# Interface changes in an antibody Fv against a cyclic nucleotide-binding domain protein

The binder, an antibody Fv, covers a largely charged patch of strands and loops, mostly near the N-terminal end of the target sequence. The target is a cyclic nucleotide-binding domain-containing protein from a Nitrospinota bacterium.

Target: MRSIRVKKGDVVFAEGSISDAFYIILDGHFEISKLDSLGNKRLIGTLRPNEFFGEMGLITGESRTATVKALSHGELLIFSHDEFNDLLNKKPKFLRPILRVMAKRLSDSLPQAK

Starting design: VH: EVKLEESGGGLVQPGGSMKLSCAASGFTFKDDYMDWVRQSPEKGLEWVAEISTKAKNYAIHYAESVKGRFTVSRDDSKSSVYLQMNSLRAEDTGIYYCSGDGDKYWGQGTLVTVSA VL: QVVLTQSPGIMSASPGEKVTITCSASSSVGGMYWFQQKPGTSPKLWIYSTSQLASGVPARFRGSGSGTSYSLTISRMEAEDAATYYCQQHVRPPYTFGGGTKLEIK

Computed backbone of the complex, before any changes:
């Protein structure tokens, strides 16, 4: 586990790239986006310090489902795939927050009445 | 239009001092980190110093080769960054560039020659 | 500190030839920057965040890599691509550069 700096405008990872790391935001703010069916950028949301991203592909084995870009200079903690697994195995207190985020994402993706 | 313009270079003897200036326009200078990078035929491109923003309390980092001899500063009201160089050595000879906005913009450079 | 080793130091390519320049880091980095420099001019940001082309960079350029291994590829060499290319890591100070790769046209 190590920290890295990012510059404003840096793309941390792009949609469709290999999922090889998990990130926790120490400083700065970031945007999440996807391409729509016409190839246009659609903003999904923003992330702030103490939030995390990049966990989905490490859990599912799939490529990145969105692009994450720095909106400011910032700093990230990086966990490799092995470090992510080790974190969950040796420090299970981190498992519950990740499960909550995944459960909320699943809940938000379910069909709504209407 | 973005412009970065370095000035203040020239010929100086070893042990001497020199101050470089970089004037910026065309972007939000106060919100961006600024860097000094130098270039010589022997070492190629070499990062020299970084100065952050007011939000980061103007934190500064230096390359080990210049620490204690060079001082970077900035004046946000003038959109300018400075490099005070003291105790100059022959190996400090090179073209000095300022860069900003995530290294997206570079000036034309100013030549510093340290020679007896 | 992270040492970047570029390979090759110098190379030549004929028009239309595929070119690959590599940059190896002494420890894992989260991305790579590439700069193009022609004689008498300042460096220009060419590729950022490993694979993102800077504004105005021709589509024949591609950046790729992860961890300690990164590359810049030109799908078909053009005469205007002759230049020196530098890689840079910007994850931890000192923000080190590679030694450069001088690319010449045959």
């Amino acid at each position: 586990m190590r920290s890295i700096r990012v510059k404003k405008g840096d793309v941390v990872f792009a949609e469709g790239s290999i999922s090889d790391a998990f990130y926790i935001i120490l400083d700065g703010h970031f945007e999440i986006s996807k391409l729509d069916s016409l190839g246009n950028k659609r903003l999904i949301g923003t992330l702030r310090p103490n939030e995390f991203f990049g966990e989905m592909g490490l859990i599912t084995g799939e490529s990145r489902t969105a692009t994450v870009k720095a909106l400011s200079h910032g700093e990230l903690l990086i966990f490799s795939h092995d470090e992510f697994n080790d974190l969950l195995n040796k420090k299970p207190k981190f498992l519950r927050p990740i499960l909550r985020v995944m459960a909320k994402r699943l809940s938000d993706s379910l069909p709504q009445a209407k | 239009e973005v412009k970065l313009e370095e000035s203040g270079g020239g010929l100086v003897q070893p042990g001497g001092s020199m101050k470089l200036s970089c004037a910026a326009s065309g972007f939000t200078f106060k919100d961006d980190y600024m860097d000094w990078v130098r270039q010589s035929p022997e070492k190629g491109l070499e990062w020299v110093a970084e100065i952050s923003t007011k939000a980061k309390n103007y934190a500064i980092h230096y390359a080990e080769s210049v620490k204690g001899r060079f001082t970077v500063s900035r004046d946000d009201s003038k959109s300018s960054v400075y490099l005070q160089m003291n105790s100059l050595r022959a190996e400090d000879t090179g073209i000095y560039y300022c860069s900003g906005d995530g290294d997206k913009y570079w000036g034309q450079g100013t030549l510093v020659t340290v020679s007896a | 500190q992270v040492v970047l080793t570029q390979s090759p130091g110098i190379m030549s390519a004929s028009p239309g030839e595929k070119v690959t320049i590599t940059c190896s880091a002494s420890s894992s980095v989260g991305g790579m920057y590439w700069f193009q420099q022609k004689p008498g001019t300042s460096p220009k940001l060419w590729i950022y965040s490993t694979s993102q082309l800077a504004s105005g960079v021709p589509a024949r350029f591609r950046g790729s890599g992860s961890g300690t291994s990164y590359s810049l590829t030109i799908s078909r060499m053009e005469a205007e691509d002759a230049a020196t290319y530098y890689c840079q890591q910007h994850v931890r100070p000192p923000y080190t550069f590679g030694g450069g790769t001088k690319l010449e046209i045959k």

All structures are modelled, and all effects on binding are predicted from them rather than measured. Binder residues carry HC (heavy chain) or LC (light chain) and are numbered sequentially along each chain.

At the start, target R5 forms a salt bridge with HC E50, target K7 with HC D103, and target D27 with HC K56. LC Y33 and LC S49 hydrogen-bond to target D10. Each trial is built on and compared with the template, the best design so far.

## Trial 1: HC Y33G

After HC Y33G, the binder is predicted to show a large loss in affinity. The CDR-H1 tyrosine rests against target H73, and with glycine the binder cannot be placed reliably. Losing the ring probably removes support at this part of the site.

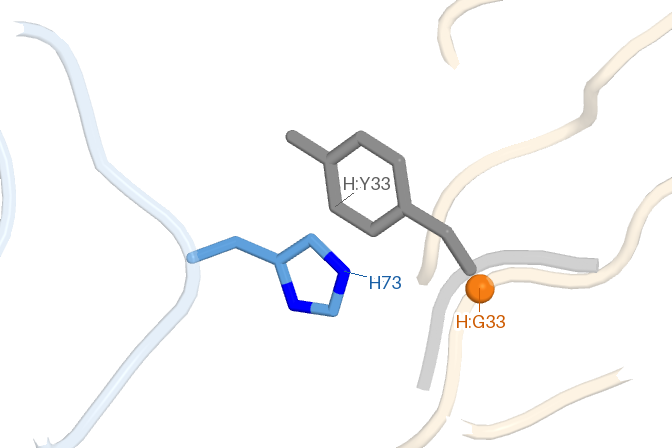
HC Y33G overlaid on the template's pose near target H73, with the old side chain gray, the new residue orange and the target blue. Only one of the repeated predictions is pictured each time, with dashes for its possible hydrogen bonds; only those that persist from model to model count as bonds in the text.

## Trial 2: LC Y95S

The modelled interface after LC Y95S is plausibly more stable, and this design becomes the template. The CDR-L3 tyrosine hydrogen-bonds to target R5, whereas serine makes no lasting contact. HC H61 also loses its hydrogen bond to R5, but LC H90 gains one to target D10. The smaller residue may let the loop settle more favorably.

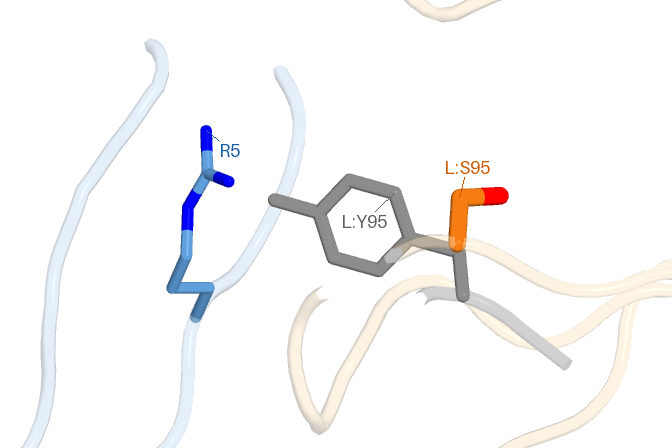
LC Y95S beside target R5.

## Trial 3: HC D32G

Modelling HC D32G suggests poorer binding. The CDR-H1 aspartate only grazes target K8, and glycine has no consistent contact, so direct contacts explain little. The cost may come from a more flexible loop or the loss of a negative charge near the lysine.

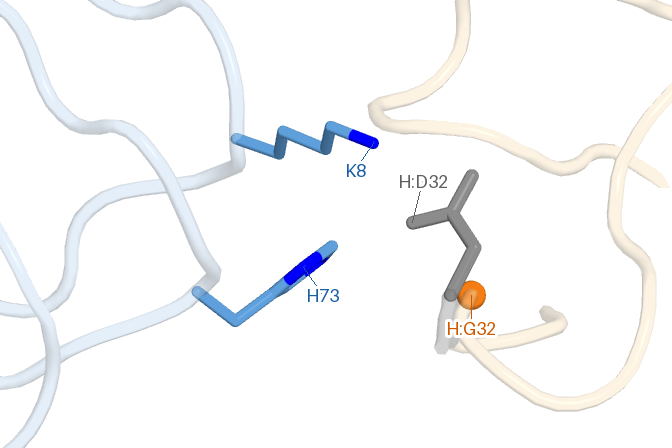
HC D32G with target K8 and H73.

## Trial 4: LC R92I

Carrying LC R92I, the binder is predicted to be essentially unchanged in binding, and the template stays. The CDR-L3 arginine lies near target R2, another positive charge. Isoleucine removes that pairing and adds no steady contact, which suggests that the repulsion costs little.

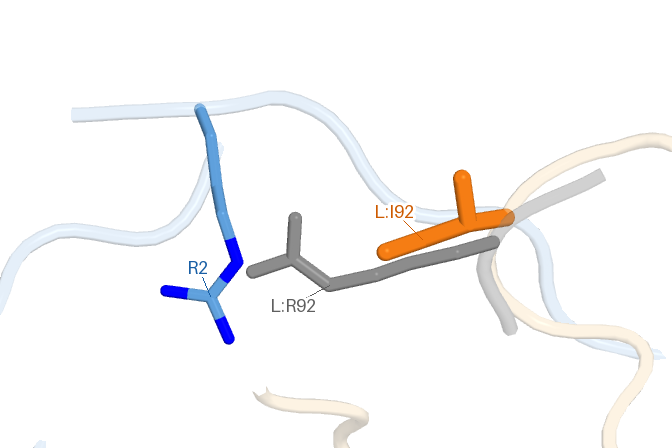
LC R92I near target R2.

## Trial 5: HC Y33Q

After HC Y33Q, the binder is expected to lose affinity. Glutamine still lies against target H73, while HC K56 gains a hydrogen bond to the H73 backbone and LC Y33 gains contact with target K7. These additions do not explain the loss. Taken with the glycine result, it suggests that a broad aromatic ring suits H73 better than a flexible or absent side chain.

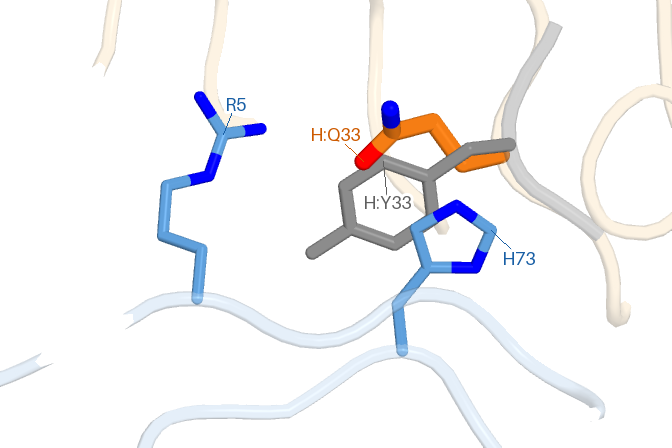
HC Y33Q with target R5 and H73.

## Trial 6: LC R92W

The computed interface after LC R92W is plausibly less stable. Tryptophan trades the like-charge pairing with target R2 for packing against target S3 and I4, but LC H90 loses its hydrogen bond to target D10. Since isoleucine is tolerated, the much larger indole may be shifting the loop.

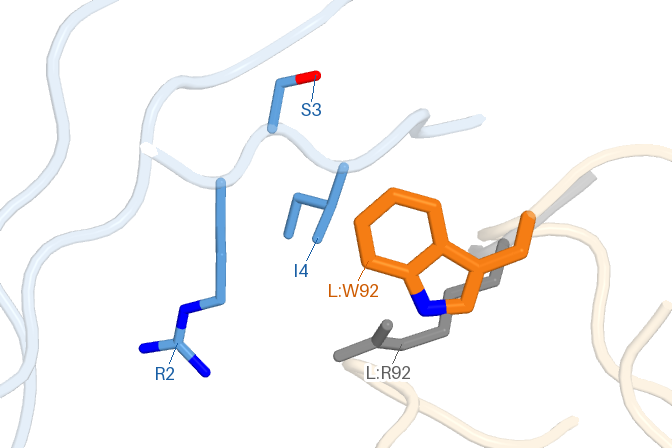
LC R92W with target R2, S3 and I4.

## Trial 7: LC H90R

Evaluating the LC H90R model suggests far poorer binding. The CDR-L3 histidine sits against target V6 and K7 and hydrogen-bonds to target D10, while the arginine variant yields no dependable bound arrangement. A long, positive side chain probably fits badly so close to K7.

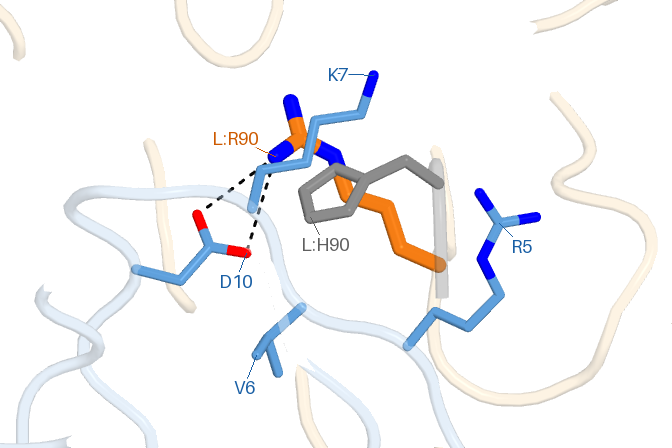
LC H90R among target R5, V6, K7 and D10.

## Trial 8: HC G102S

With HC G102S, the binder is improved in predicted binding, and the change is carried forward. The CDR-H3 glycine only brushes target K7 and K8. Serine packs against K7 and hydrogen-bonds to the K8 backbone, although HC D103 gives up its own packing on K7. A small hydroxyl side chain appears able to reach the main chain without crowding it.

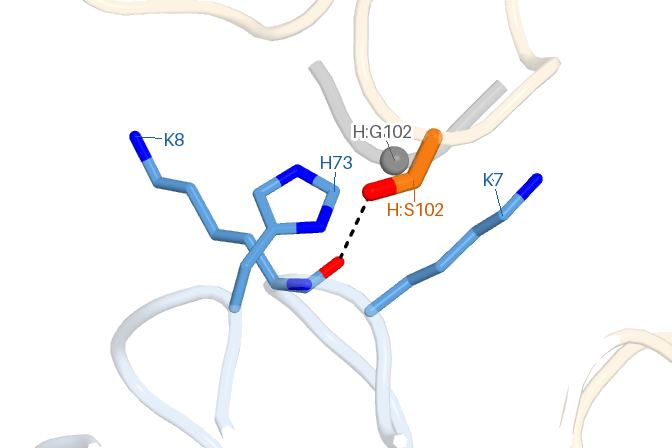
HC G102S with target K7, K8 and H73.

## Trial 9: HC S102R

After HC S102R, predicted affinity falls sharply. Serine's packing on target K7 and its bond to the target K8 backbone give way to a complex too uncertain to interpret. Arginine likely brings excess bulk and an unwelcome charge next to two lysines.

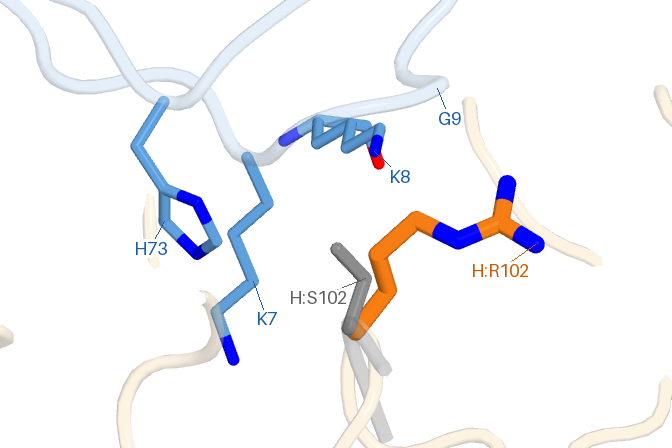
HC S102R with target K7, K8, G9 and H73.

## Trial 10: HC D103N

The modelled interface after HC D103N is plausibly much less stable. The CDR-H3 aspartate forms a salt bridge with target K7, which asparagine reduces to a hydrogen bond. HC D35 gains a salt bridge to K7 without making up the loss. Because aspartate and asparagine are similar in size, charge is probably what matters here.

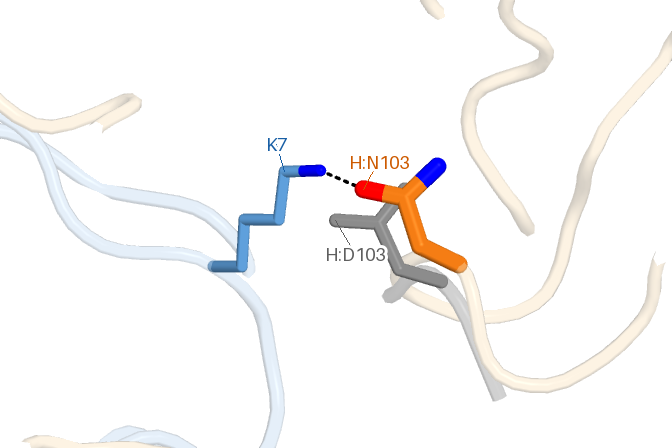
HC D103N beside target K7.

## Trial 11: LC Q52Y + LC H90Q

Modelling LC Q52Y + LC H90Q suggests much weaker binding. In the template, LC Q52 in CDR-L2 contacts target V11, and LC H90 engages target K7 and D10. The variant has no reliable placement. Losing the histidine is a plausible cause given trial 7, but the two changes cannot be separated.

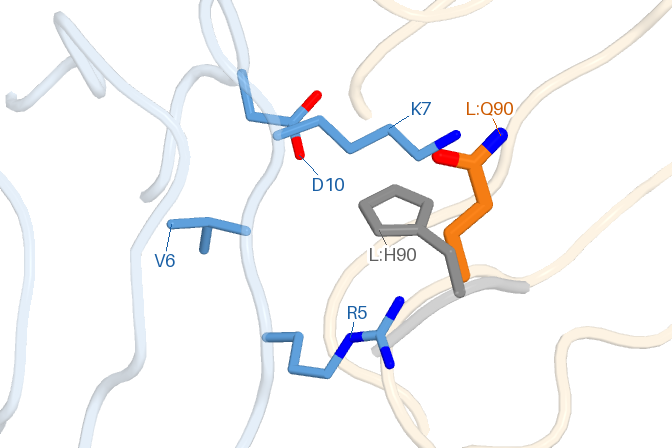
LC H90Q with target R5, V6, K7 and D10.

## Trial 12: HC S102Y

Carrying HC S102Y, the binder is predicted to be severely impaired in binding. Serine fits against target K7 and the K8 backbone, whereas tyrosine leaves the binding geometry unresolved. A neutral ring and a charged arginine both fare badly here, which points to limited space.

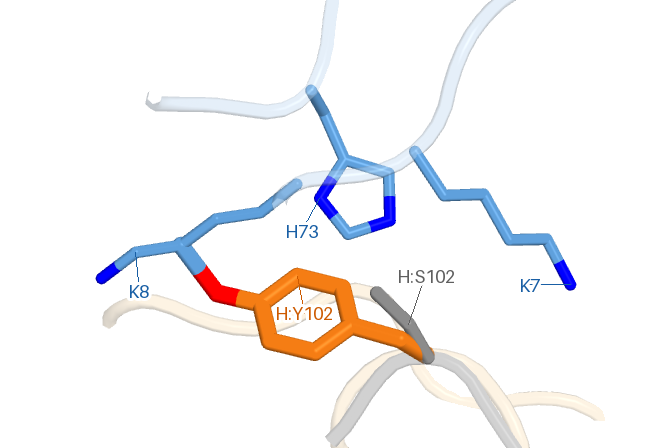
HC S102Y with target K7, K8 and H73.

## Trial 13: LC V91P

After LC V91P, a large drop in affinity is expected. The CDR-L3 valine packs against target I4 and shares a backbone-to-backbone hydrogen bond with target R5. Proline keeps only a glancing contact with R5, probably because it restricts the backbone and has no amide hydrogen to donate. New hydrogen bonds from HC D32 to target H73 and from LC R92 to target S3 do not compensate, nor does separating LC R92 from target R2.

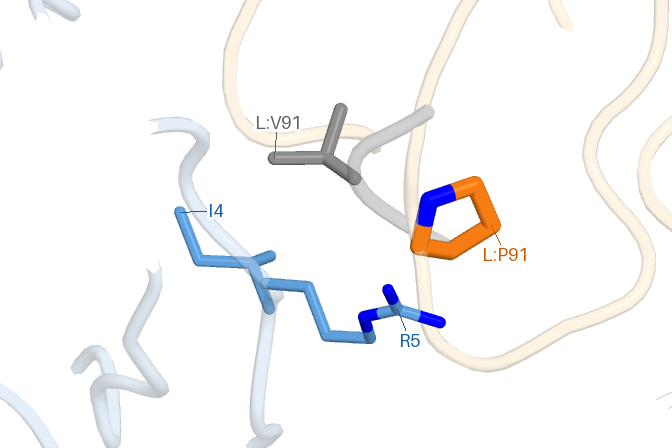
LC V91P beside target I4 and R5.

## Trial 14: LC H90D + LC P93W

The computed interface after LC H90D + LC P93W is plausibly far less stable. Aspartate forms salt bridges with target R5 and K7 but lacks histidine's bond to target D10, while tryptophan, like proline, lies against R5. HC E50 and HC D101 also gain salt bridges to K7. However, HC D103 loses its bridge, and HC S102 loses its hold on target K7 and K8. The new charge pairs may displace a better CDR-H3 arrangement, though neither change can be blamed alone.

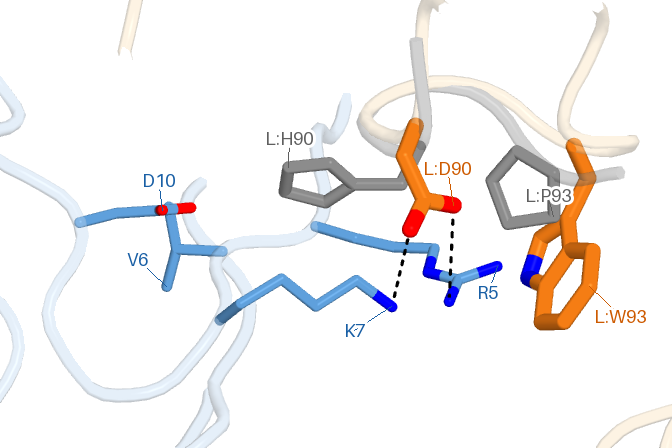
LC H90D + LC P93W with target R5, V6, K7 and D10.

## Trial 15: LC G31L + LC P93L

The prediction for LC G31L + LC P93L suggests better binding, and both changes enter the template. In CDR-L1, where glycine has no steady contact, leucine lightly touches target V6, V11 and V12. The CDR-L3 leucine keeps proline's packing against target R5, and HC D35 gains a salt bridge to target K7. Extra nonpolar coverage and the added charge pair may both help, but each change's share is unknown.

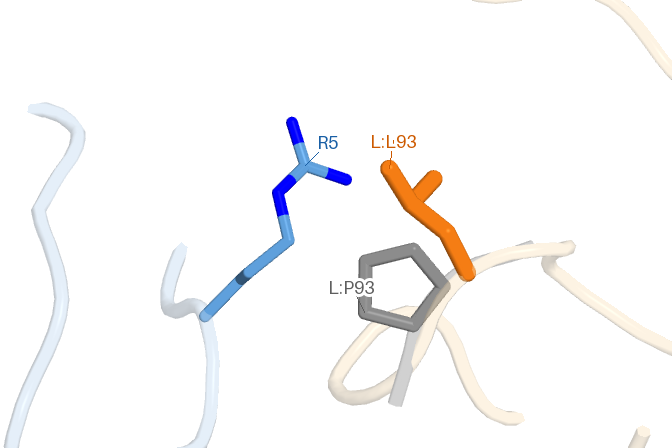
LC P93L beside target R5.

## Trial 16: HC K30S

With HC K30S, predicted binding is about level with the template, which is retained. Neither lysine nor serine makes a persistent target contact from this CDR-H1 position, consistent with the lack of effect.

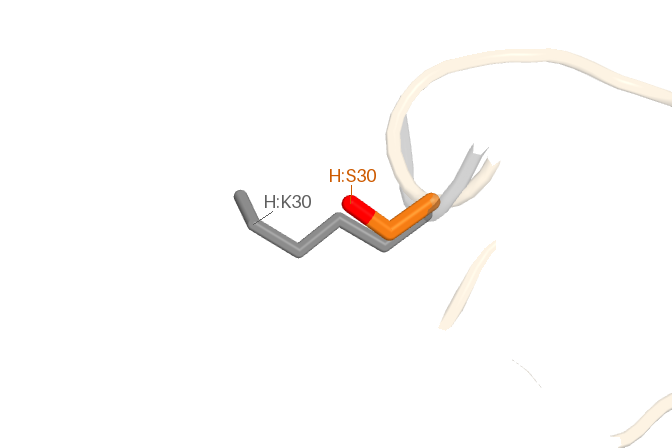
HC K30S, with no target residue near enough to draw.

## Trial 17: LC R92S

After LC R92S, the binder is expected to roughly match the template in affinity, and the change is not kept. Serine removes the positive charge near target R2 and makes no steady contact, while HC D32 gains a hydrogen bond to target H73. As with isoleucine, relieving the apparent repulsion brings no evident benefit.

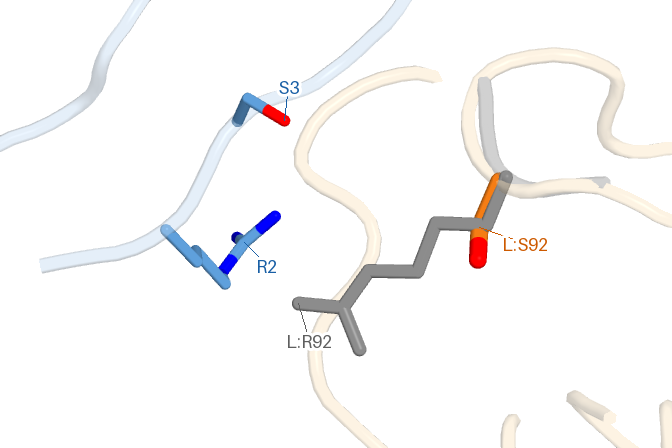
LC R92S near target R2 and S3.

## Final design: HC G102S + LC G31L + LC P93L + LC Y95S

The best design is the template from trial 15, which is predicted to bind far better than the start and has a confidently modelled interface.

Final design: VH: EVKLEESGGGLVQPGGSMKLSCAASGFTFKDDYMDWVRQSPEKGLEWVAEISTKAKNYAIHYAESVKGRFTVSRDDSKSSVYLQMNSLRAEDTGIYYCSGDSDKYWGQGTLVTVSA VL: QVVLTQSPGIMSASPGEKVTITCSASSSVGLMYWFQQKPGTSPKLWIYSTSQLASGVPARFRGSGSGTSYSLTISRMEAEDAATYYCQQHVRLPSTFGGGTKLEIK

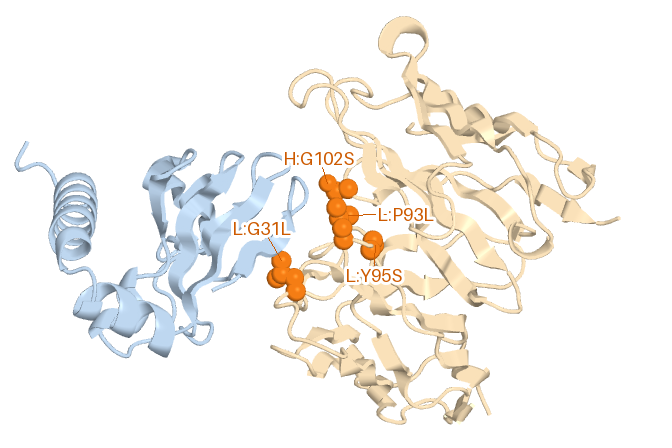
The whole final complex, with the target pale blue, the binder pale orange and side chains that differ from the start as orange spheres.

The predictions favor a binder that meets target R5 and K7 with well-placed acids: HC E50 for R5, and HC D103 with HC D35 for K7. They also favor an aromatic HC Y33 against target H73, a small polar HC S102 at the target K8 backbone, LC H90 between target K7 and D10, and LC V91 pairing with the target strand. LC Y33 and LC S49 hold target D10, and HC K56 pairs with target D27, although these positions are untested. A small residue at LC 95 is preferred to tyrosine, as are the paired leucines at LC 31 and LC 93 to glycine and proline.

The models disfavor bulk at HC 102, a neutral amide at HC 103, glycine at HC 32 or HC 33, arginine at LC 90, proline at LC 91 and tryptophan at LC 92. HC 30 tolerates serine, and LC 92 tolerates serine or isoleucine. Added contacts appear useful only when they preserve the existing salt bridges and hydrogen bonds around target K7 and D10 and the backbone pairing at target R5.